Designing an antibody Fv against cytochrome b5

The target is vertebrate cytochrome b5: MAEQSDKEVKYYTLEEIQKHNHSKSTWLILHHKVYDLTKFLEEHPGGEEVLREQAGGDATENFEDVGHSTDARELSKTYIIGEVHPDDRAKLNKPSES

The starting Fv, with its heavy chain (HC) and light chain (LC) each numbered sequentially: VH: QVQLQESGPGLVKPSETLSLTCTVSGGSVSNKYIKWGWIRQPPGKGLEWIGSILYDISITYNPSLKSRVTISVDTSKNQFSLKMNSMTAADTAVYYCARSEVFFEWSYLFFLLRLFDYWGQGTLVTVSS VL: QSALTQPPSVSGAPGQRVAISCTGSSANTKKKIFFHWYQQLPRTAPKLLIYGNDKRPSGVPDRFSGSQSGTSASLVITGLQPEDEADYFCQSDDQSQDMIVFGTGTKVTVL

Predicted structure:
Amino acid sequence: MAEQSDKEVKYYTLEEIQKHNHSKSTWLILHHKVYDLTKFLEEHPGGEEVLREQAGGDATENFEDVGHSTDARELSKTYIIGEVHPDDRAKLNKPSES
Amino acid sequence: QVQLQESGPGLVKPSETLSLTCTVSGGSVSNKYIKWGWIRQPPGKGLEWIGSILYDISITYNPSLKSRVTISVDTSKNQFSLKMNSMTAADTAVYYCARSEVFFEWSYLFFLLRLFDYWGQGTLVTVSS
Amino acid sequence: QSALTQPPSVSGAPGQRVAISCTGSSANTKKKIFFHWYQQLPRTAPKLLIYGNDKRPSGVPDRFSGSQSGTSASLVITGLQPEDEADYFCQSDDQSQDMIVFGTGTKVTVL
């Protein structure tokens, strides 16, 4: 059991996730997990334009095209808000490693 | 203004344990966007990374030193520390503590550039009987 | 033990251009590698000079520039000044690994 001791997994549909593609609400999918990056972008301005094409969608392939340090992977977990709904997972390209 | 100050013994006997502390002022050791590291430099030689801590997120060590190194944080004193066991003459060096503010490379989403933007003045540790 | 190879020394007259190479021995070139550079003046701690291959922190003069090609990096100093006499170290930042590796160091001498 991790730090979020009393939490159930919250599921989001692709339709809902796709709405979060603007400066007031920016979400991404990595490995079927949903990341809320809104506050992150407020704290780190200058990257929003680059992320525009991926906002509201699955960025797993782009994320895994490069390596990431242990620090980066652990820090990214602090932005997870839930998972992609099981009914919608088949619509995504699944990475060969998770 | 962030300042880093190393403290600890200047002389350590062979086989004994080195303990160094870095006192941070003008910033917080518990900031999740700030990494704290230890780097050493033998006299007249190059730099060797020992390890780094991103508080409450991760600790990473140089694999060649990992078996004898521990880095820790004391949030109440705003300090982070290095413990290195089994010291030998080859460990004689200037030891630096250093800070890295997390720098993201936006082209690659969540990229954490691992650089050191502020350094302490360094403390010489000699390993000798 | 791991180190990036740099020339032991380079020299130039004031106003000249010098370049310092930083070469990895072998690397997984499929993943992105960044390089950072540090200046160490005599009897002082290192100071960050270039990060992310080509970015300068505030306060670093624009006569310092960096570049990267594959597993190698280059630091260029134009308009060489007497105060640039120092040791210069590269650092690789291979995002696929946790290891941080510094170069062997280059002494710049101003003639």
């Amino acid at each position: 059991m991790a730090e979020q001791s009393d939490k159930e997994v919250k599921y989001y549909t692709l339709e809902e996730i796709q709405k979060h593609n603007h400066s007031k609400s920016t979400w991404l999918i990595l490995h079927h997990k949903v990341y809320d990056l809104t506050k992150f972008l407020e704290e780190h301005p200058g990257g929003e334009e680059v992320l525009r094409e991926q906002a509201g969608g699955d960025a797993t392939e782009n994320f895994e095209d490069v390596g990431h340090s242990t620090d980066a992977r652990e820090l990214s977990k602090t932005y997870i808000i839930g998972e992609v709904h099981p009914d919608d997972r088949a619509k995504l390209n699944k990475p060969s490693e998770s | 203004q962030v300042q880093l100050q190393e403290s600890g013994p200047g002389l350590v006997k062979p086989s004994e344990t080195l303990s160094l502390t870095c006192t941070v002022s003008g910033g917080s050791v518990s900031n999740k966007y700030i990494k704290w590291g230890w780097i050493r430099q033998p006299p007249g030689k190059g730099l060797e990374w020992i390890g780094s801590i991103l508080y409450d997120i991760s600790i990473t060590y140089n694999p060649s030193l990992k078996s004898r190194v521990t880095i820790s944080v004391d949030t109440s004193k705003n300090q982070f520390s290095l413990k290195m066991n089994s010291m030998t003459a080859a460990d004689t060096a200037v030891y630096y503590c250093a800070r890295s503010e997390v720098f993201f490379e936006w082209s690659y989403l969540f990229f954490l550039l691992r650089l050191f933007d502020y350094w302490g003045q360094g403390t010489l540790v000699t390993v000798s009987s | 033990q791991s180190a990036l190879t740099q020339p032991p020394s380079v020299s130039g007259a004031p106003g000249q251009r010098v370049a310092i190479s930083c070469t990895g021995s072998s690397a997984n070139t499929k993943k992105k590698i960044f390089f950072h550079w540090y200046q160490q003046l005599p009897r002082t701690a290192p100071k960050l000079l270039i990060y992310g291959n080509d970015k300068r922190p505030s306060g670093v003069p624009d006569r310092f520039s960096g570049s990267q090609s594959g597993t190698s990096a280059s630091l260029v100093i134009t308009g060489l000044q007497p105060e640039d006499e120092a040791d210069y170290f590269c650092q690789s930042d291979d995002q696929s690994q946790d290891m941080i590796v510094f170069g062997t160091g280059t002494k710049v001498t101003v003639l």

All structures and binding effects described here are computed predictions, and none has been measured.

1. The first variant is HC V102L, in CDR-H3, where the valine has no steady contact with the target. The predicted effect is positive. Leucine just reaches target L75, and nearby HC Y33 trades its packing on L75 for E43, while HC S58 and T60 gain contacts with target E74 and T70. The longer side chain probably helps by adjusting how its neighbors sit, since its own contact is slight. This variant becomes the incumbent.

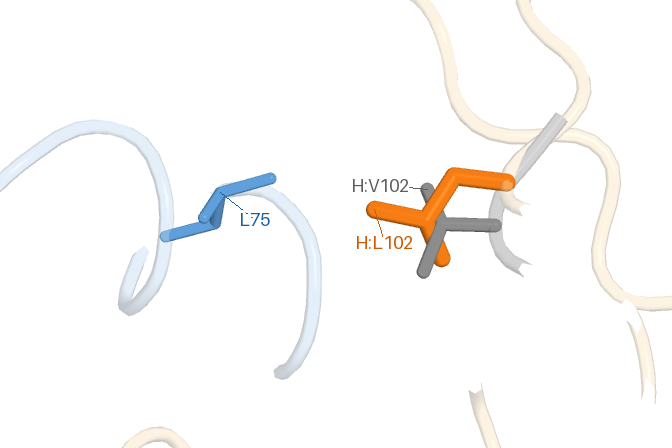
HC V102L beside target L75, with the old side chain in gray, the new one in orange and target residues in blue. Each close-up shows one of several predicted models, with close polar atoms joined by dashes; the text follows the consensus of the predictions, so the two can differ.

2. HC Y108W enlarges a CDR-H3 aromatic that rests on target V66. It ranks far worse than the incumbent. Tryptophan keeps V66 and adds target Q54 and N62, but HC L109 loses N62 and HC R114 loses target S69. The larger ring may be taking space that its neighbor needs, so a wider reach need not mean a better fit.

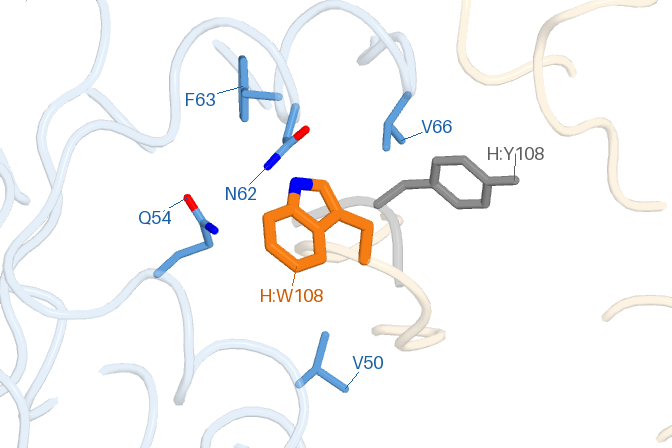
HC Y108W with target V50, Q54, N62, F63 and V66.

3. HC F110R replaces a CDR-H3 ring that sits among target L37, F40, F63 and S76. The mutation is predicted to be severely damaging. Arginine leaves all of these for target V66, and HC F111 loses its own hold on V66. The likely reason is that a charge is costly to bury in this largely hydrophobic pocket, so the loop settles elsewhere and leaves the pocket unfilled.

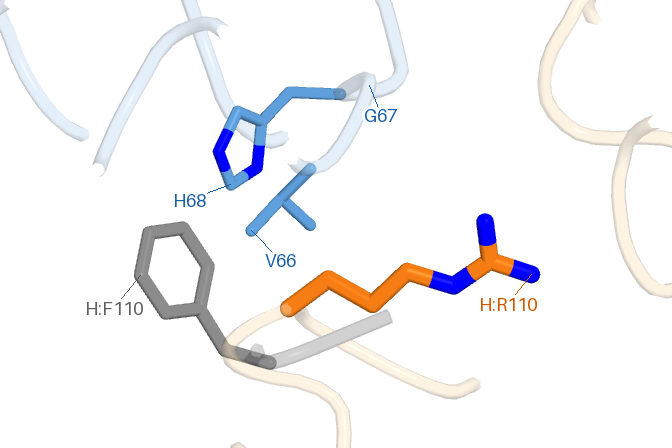
HC F110R with target V66, G67 and H68, the old binder laid onto the new pose.

4. Next door, HC L109R changes a leucine that packs against target L51, A59, N62 and F63. This is computed to be highly unfavorable. Arginine forms a salt bridge with target D65 and lies against V66, giving up the leucine's site, while HC Y108 loses V66 and HC W106 loses target H44. An ion pair apparently cannot repay the loss of nonpolar packing.

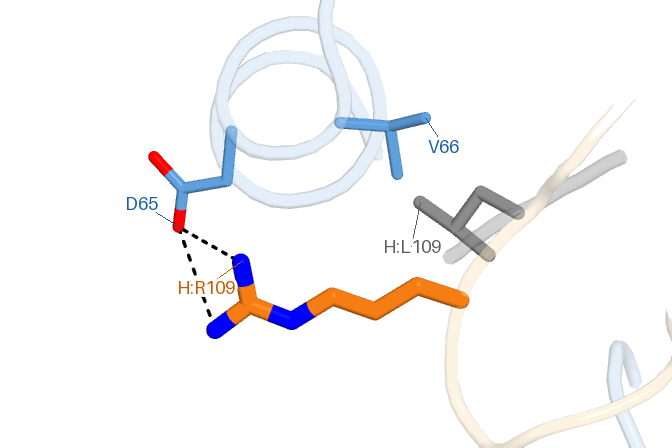
HC L109R with target D65 and V66, the old binder laid onto the new pose.

5. HC L109T puts a small polar residue in place of the same leucine, which touches target L51, A59, N62 and F63. The predicted effect is negative, though less so than with arginine. Threonine keeps F63 and hydrogen-bonds to N62 but no longer reaches L51 or A59. Both substitutions suggest that this position needs enough hydrophobic bulk to fill its site.

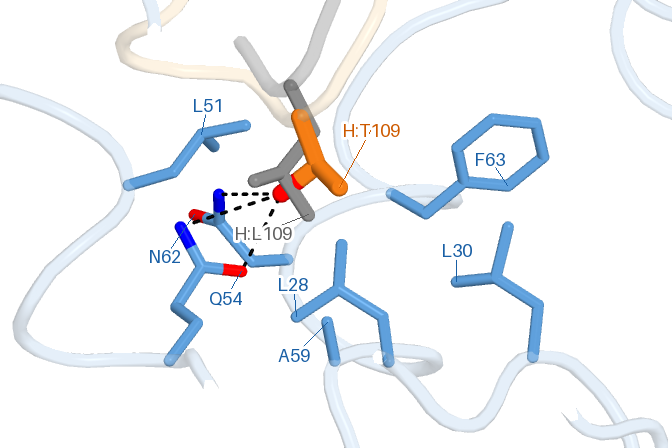
HC L109T with target L28, L30, L51, Q54, A59, N62 and F63.

6. LC D93N removes the charge from a CDR-L3 aspartate that only grazes target S69. The variant ranks worse. Asparagine has no steady target contact, and elsewhere some packing is gained while HC T60 loses target T70 and HC L109 loses N62. So faint an original contact explains little, and the aspartate may instead support the arrangement of the binder's loops.

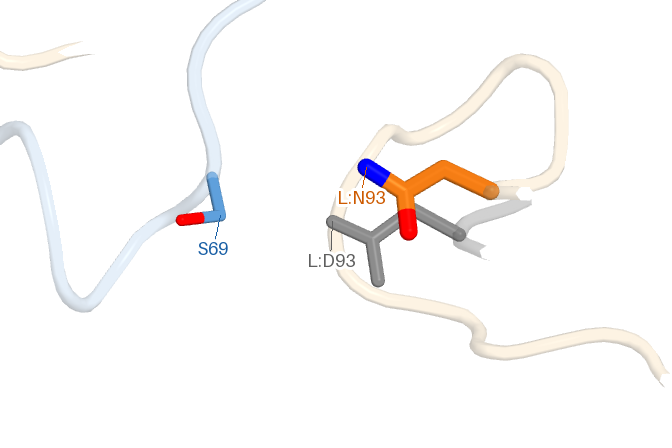
LC D93N with target S69.

7. In CDR-H3, HC F111I exchanges the ring lying on target V66 and H68 for a branched aliphatic side chain. The change is expected to hurt. Isoleucine touches the same residues, but HC R114 loses its salt bridge to target D71 and HC T60 loses T70. A flat ring may cover this surface better and hold the surrounding residues in place.

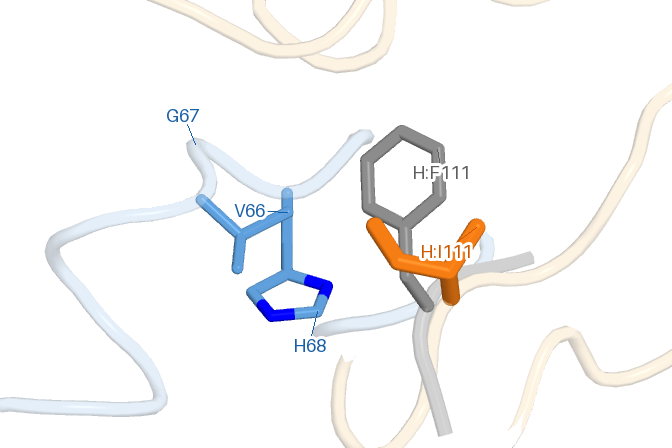
HC F111I with target V66, G67 and H68.

8. LC Q95N shortens a CDR-L3 glutamine that packs against target G67. It is computed to be unfavorable. Asparagine packs on target H68 instead, and its backbone hydrogen-bonds to the backbones of H68 and S69. Meanwhile the HC R114 salt bridge to target D71 disappears, and HC L109 loses N62. The new local bonds seem to come at the expense of the heavy chain's fit.

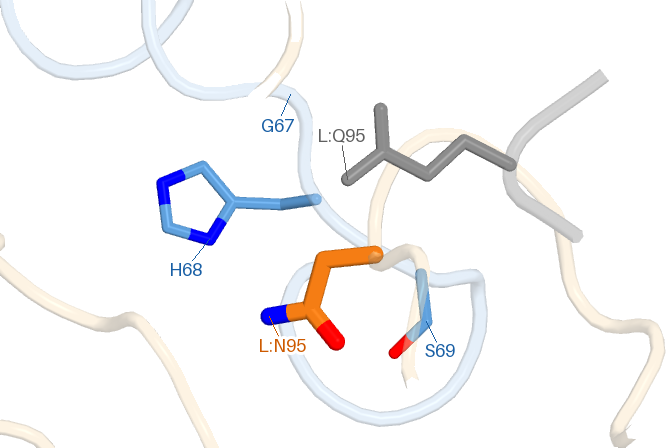
LC Q95N with target G67, H68 and S69, the old binder laid onto the new pose.

9. HC S58D alters a CDR-H2 serine that hydrogen-bonds to target D71 and packs on E74. The result ranks below the incumbent. Aspartate lies against D71 without the hydrogen bond, and the HC R114 salt bridge to D71 is lost too. Replacing a hydroxyl donor with a negative charge beside these acidic residues probably turns an attraction into a repulsion.

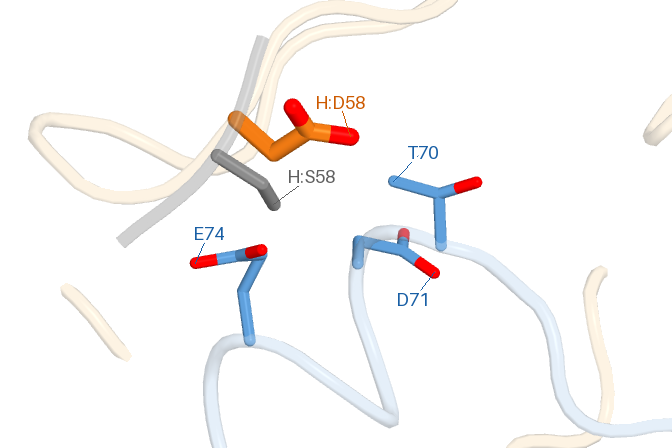
HC S58D with target T70, D71 and E74.

10. HC S107D introduces an acid at a CDR-H3 serine with no steady target contact. Its predicted effect is negative. Aspartate merely brushes target V50, and the other contacts hold, so they offer no clear explanation. One possibility is that a charge with no partner is unwelcome at the edge of a hydrophobic site on an acidic protein.

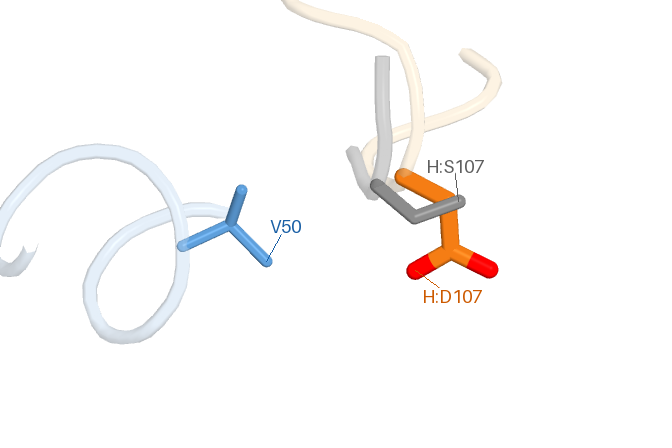
HC S107D with target V50.

11. HC Y108K/F111H changes two CDR-H3 rings together: Y108 rests on target V66, and F111 on V66 and H68. The pair is predicted to be damaging. Lysine trades V66 for a salt bridge with target D65, and histidine keeps V66 but loses H68. HC W106 also loses target H44, HC F110 loses F40, and the HC R114 salt bridge breaks. Packing appears to loosen along the loop, although the cost cannot be assigned to either mutation alone.

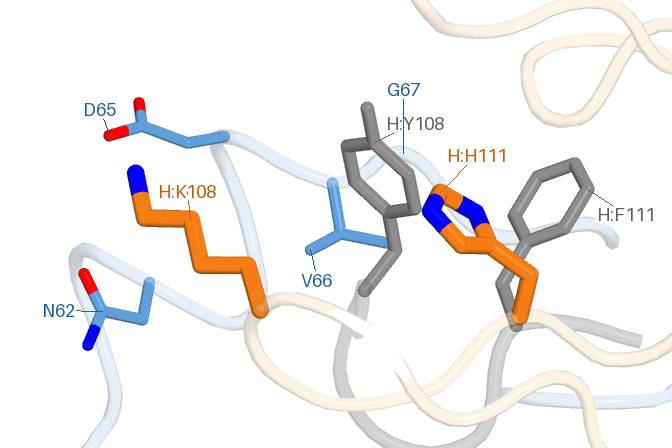
HC Y108K/F111H with target N62, D65, V66 and G67, the old binder laid onto the new pose.

12. HC K35Y replaces a CDR-H1 lysine that, in the incumbent, makes only glancing contact with target D71. The mutation is computed to be favorable. Tyrosine packs on D71 and hydrogen-bonds to it. HC T60 now does the same, and HC R114 adds packing there. A rigid ring probably presents its donor more reliably than a flexible lysine and helps organize the other partners of D71. The incumbent now carries HC K35Y/V102L.

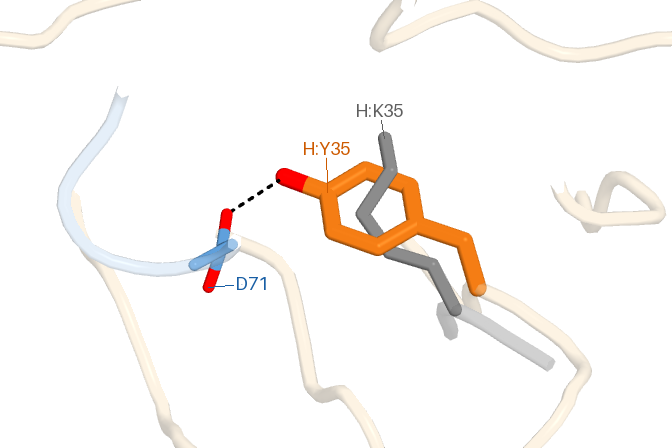
HC K35Y with target D71.

13. HC Y33D/S58T combines mutations in CDR-H1 and CDR-H2. Y33 packs on target E43 and H44, while S58 hydrogen-bonds to D71 and touches E74. The variant ranks about level with the incumbent, which stays. Aspartate loses the ring's packing and brings a like charge close to E43, while threonine packs on D71 and E74 without the hydrogen bond. The contacts would suggest a penalty, so either both changes matter little or one offsets the other.

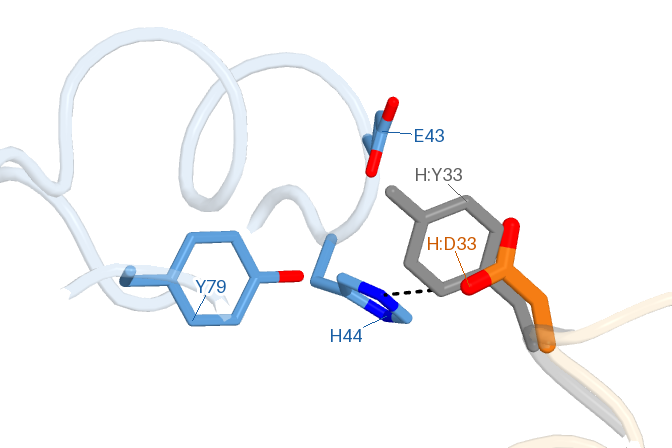
HC Y33D with target E43, H44 and Y79.

14. HC F110W enlarges the ring that now packs against target L37, F40, L51 and F63. It is predicted to be tolerated, with no clear gain, and is not carried forward. Tryptophan keeps L37, F40 and F63, gives up L51, and reaches L28, L30 and S76. Taken with the arginine variant, this suggests a pocket that needs a hydrophobic occupant but has room for either ring.

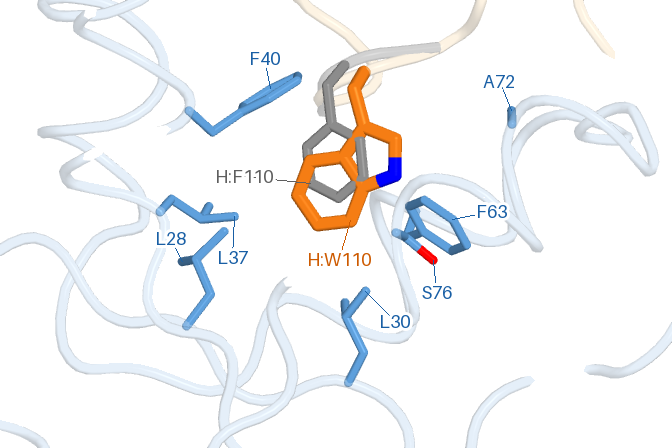
HC F110W with target L28, L30, L37, F40, F63, A72 and S76.

15. LC D93L puts a hydrophobic residue in place of the aspartate that lightly touches target S69. The predicted effect is strongly negative. Leucine does pack on S69, but HC T60 loses its hydrogen bond and packing with target D71, and HC L109 loses N62. Since asparagine also ranks worse here, the carboxylate probably has an indirect structural role that a nonpolar side chain fills even less well.

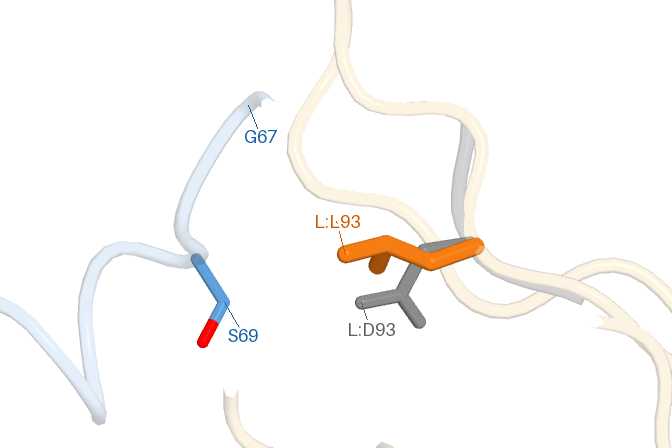
LC D93L with target G67 and S69.

16. HC Y33F/LC K31Y changes the first CDR of each chain. HC Y33 packs on target E43 and H44, while LC K31 hydrogen-bonds to the backbone of target E64 and packs on D65 and V66. Together the mutations are predicted to be advantageous. Phenylalanine keeps the old ring's contacts, and the new tyrosine gives up the E64 bond but covers D65, V66 and G67. LC Q95 gains a hydrogen bond to the target G67 backbone and LC D98 packs on S69, though HC L112 loses D71. A closer light-chain fit is a plausible reason, but neither mutation is tested alone. Both join the incumbent.

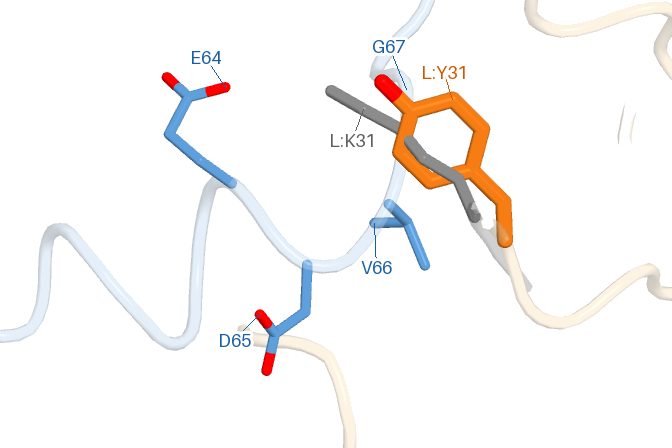
LC K31Y with target E64, D65, V66 and G67.

17. HC S58R places a long cationic side chain at the serine that hydrogen-bonds to target D71 and packs on E74. It ranks far worse. Arginine forms a salt bridge with D71 and packs on T70 and D71, but HC T60 loses its T70 contact and its hydrogen bond to D71. Arginine probably crowds out an existing partner. With aspartate also unfavorable, and threonine tolerated within a pair, the position seems to prefer a small neutral residue.

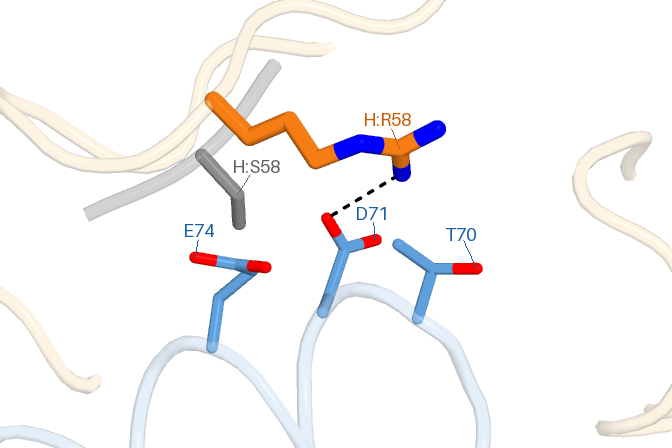
HC S58R with target T70, D71 and E74.

The best design overall is variant 16, which carries HC Y33F/K35Y/V102L and LC K31Y. It ranks far better than the starting Fv, and its interface is predicted with confidence.

Its sequence is: VH: QVQLQESGPGLVKPSETLSLTCTVSGGSVSNKFIYWGWIRQPPGKGLEWIGSILYDISITYNPSLKSRVTISVDTSKNQFSLKMNSMTAADTAVYYCARSELFFEWSYLFFLLRLFDYWGQGTLVTVSS VL: QSALTQPPSVSGAPGQRVAISCTGSSANTKYKIFFHWYQQLPRTAPKLLIYGNDKRPSGVPDRFSGSQSGTSASLVITGLQPEDEADYFCQSDDQSQDMIVFGTGTKVTVL

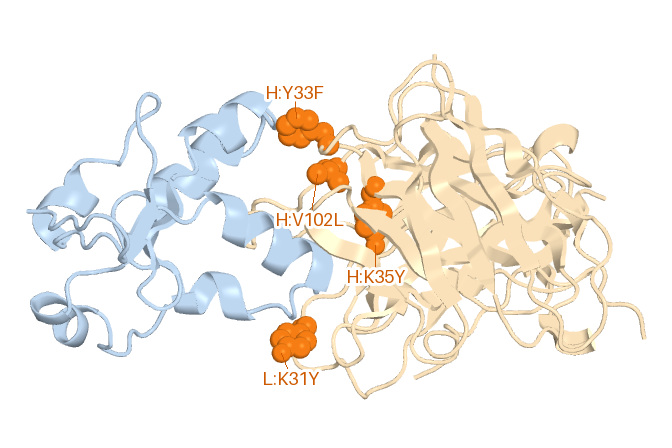
The whole final complex, with the target in pale blue, the binder in pale orange and the side chains that differ from the start as orange spheres.

The predictions favor a binder that fills the target's hydrophobic site with CDR-H3. HC F110 needs a large nonpolar ring against target L37, F40, L51 and F63, with tryptophan an acceptable alternative, and HC L109 does best as leucine against L51, A59 and F63. HC F104 and W106 extend this packing around target F40 and H44, though neither is varied here. HC L102 is preferred to valine at the edge, where it touches H44 in the final model.

Along target D65 to H68, the models favor aromatic cover from HC Y108 and F111, joined by LC Y31, which is tested only alongside HC F33. Target D71 is the polar anchor, best served by hydroxyls from HC Y35, S58 and T60 and a salt bridge from HC R114. In CDR-L3, the predictions favor keeping LC D93 and Q95.

The changes to avoid, by these predictions, are charges at HC 109 and 110, a small polar residue at HC 109, tryptophan at HC 108, isoleucine at HC 111, aspartate at HC 107, and either charge at HC 58. Although the target is acidic, a new salt bridge is not expected to help when it displaces good packing or an established hydrogen bond.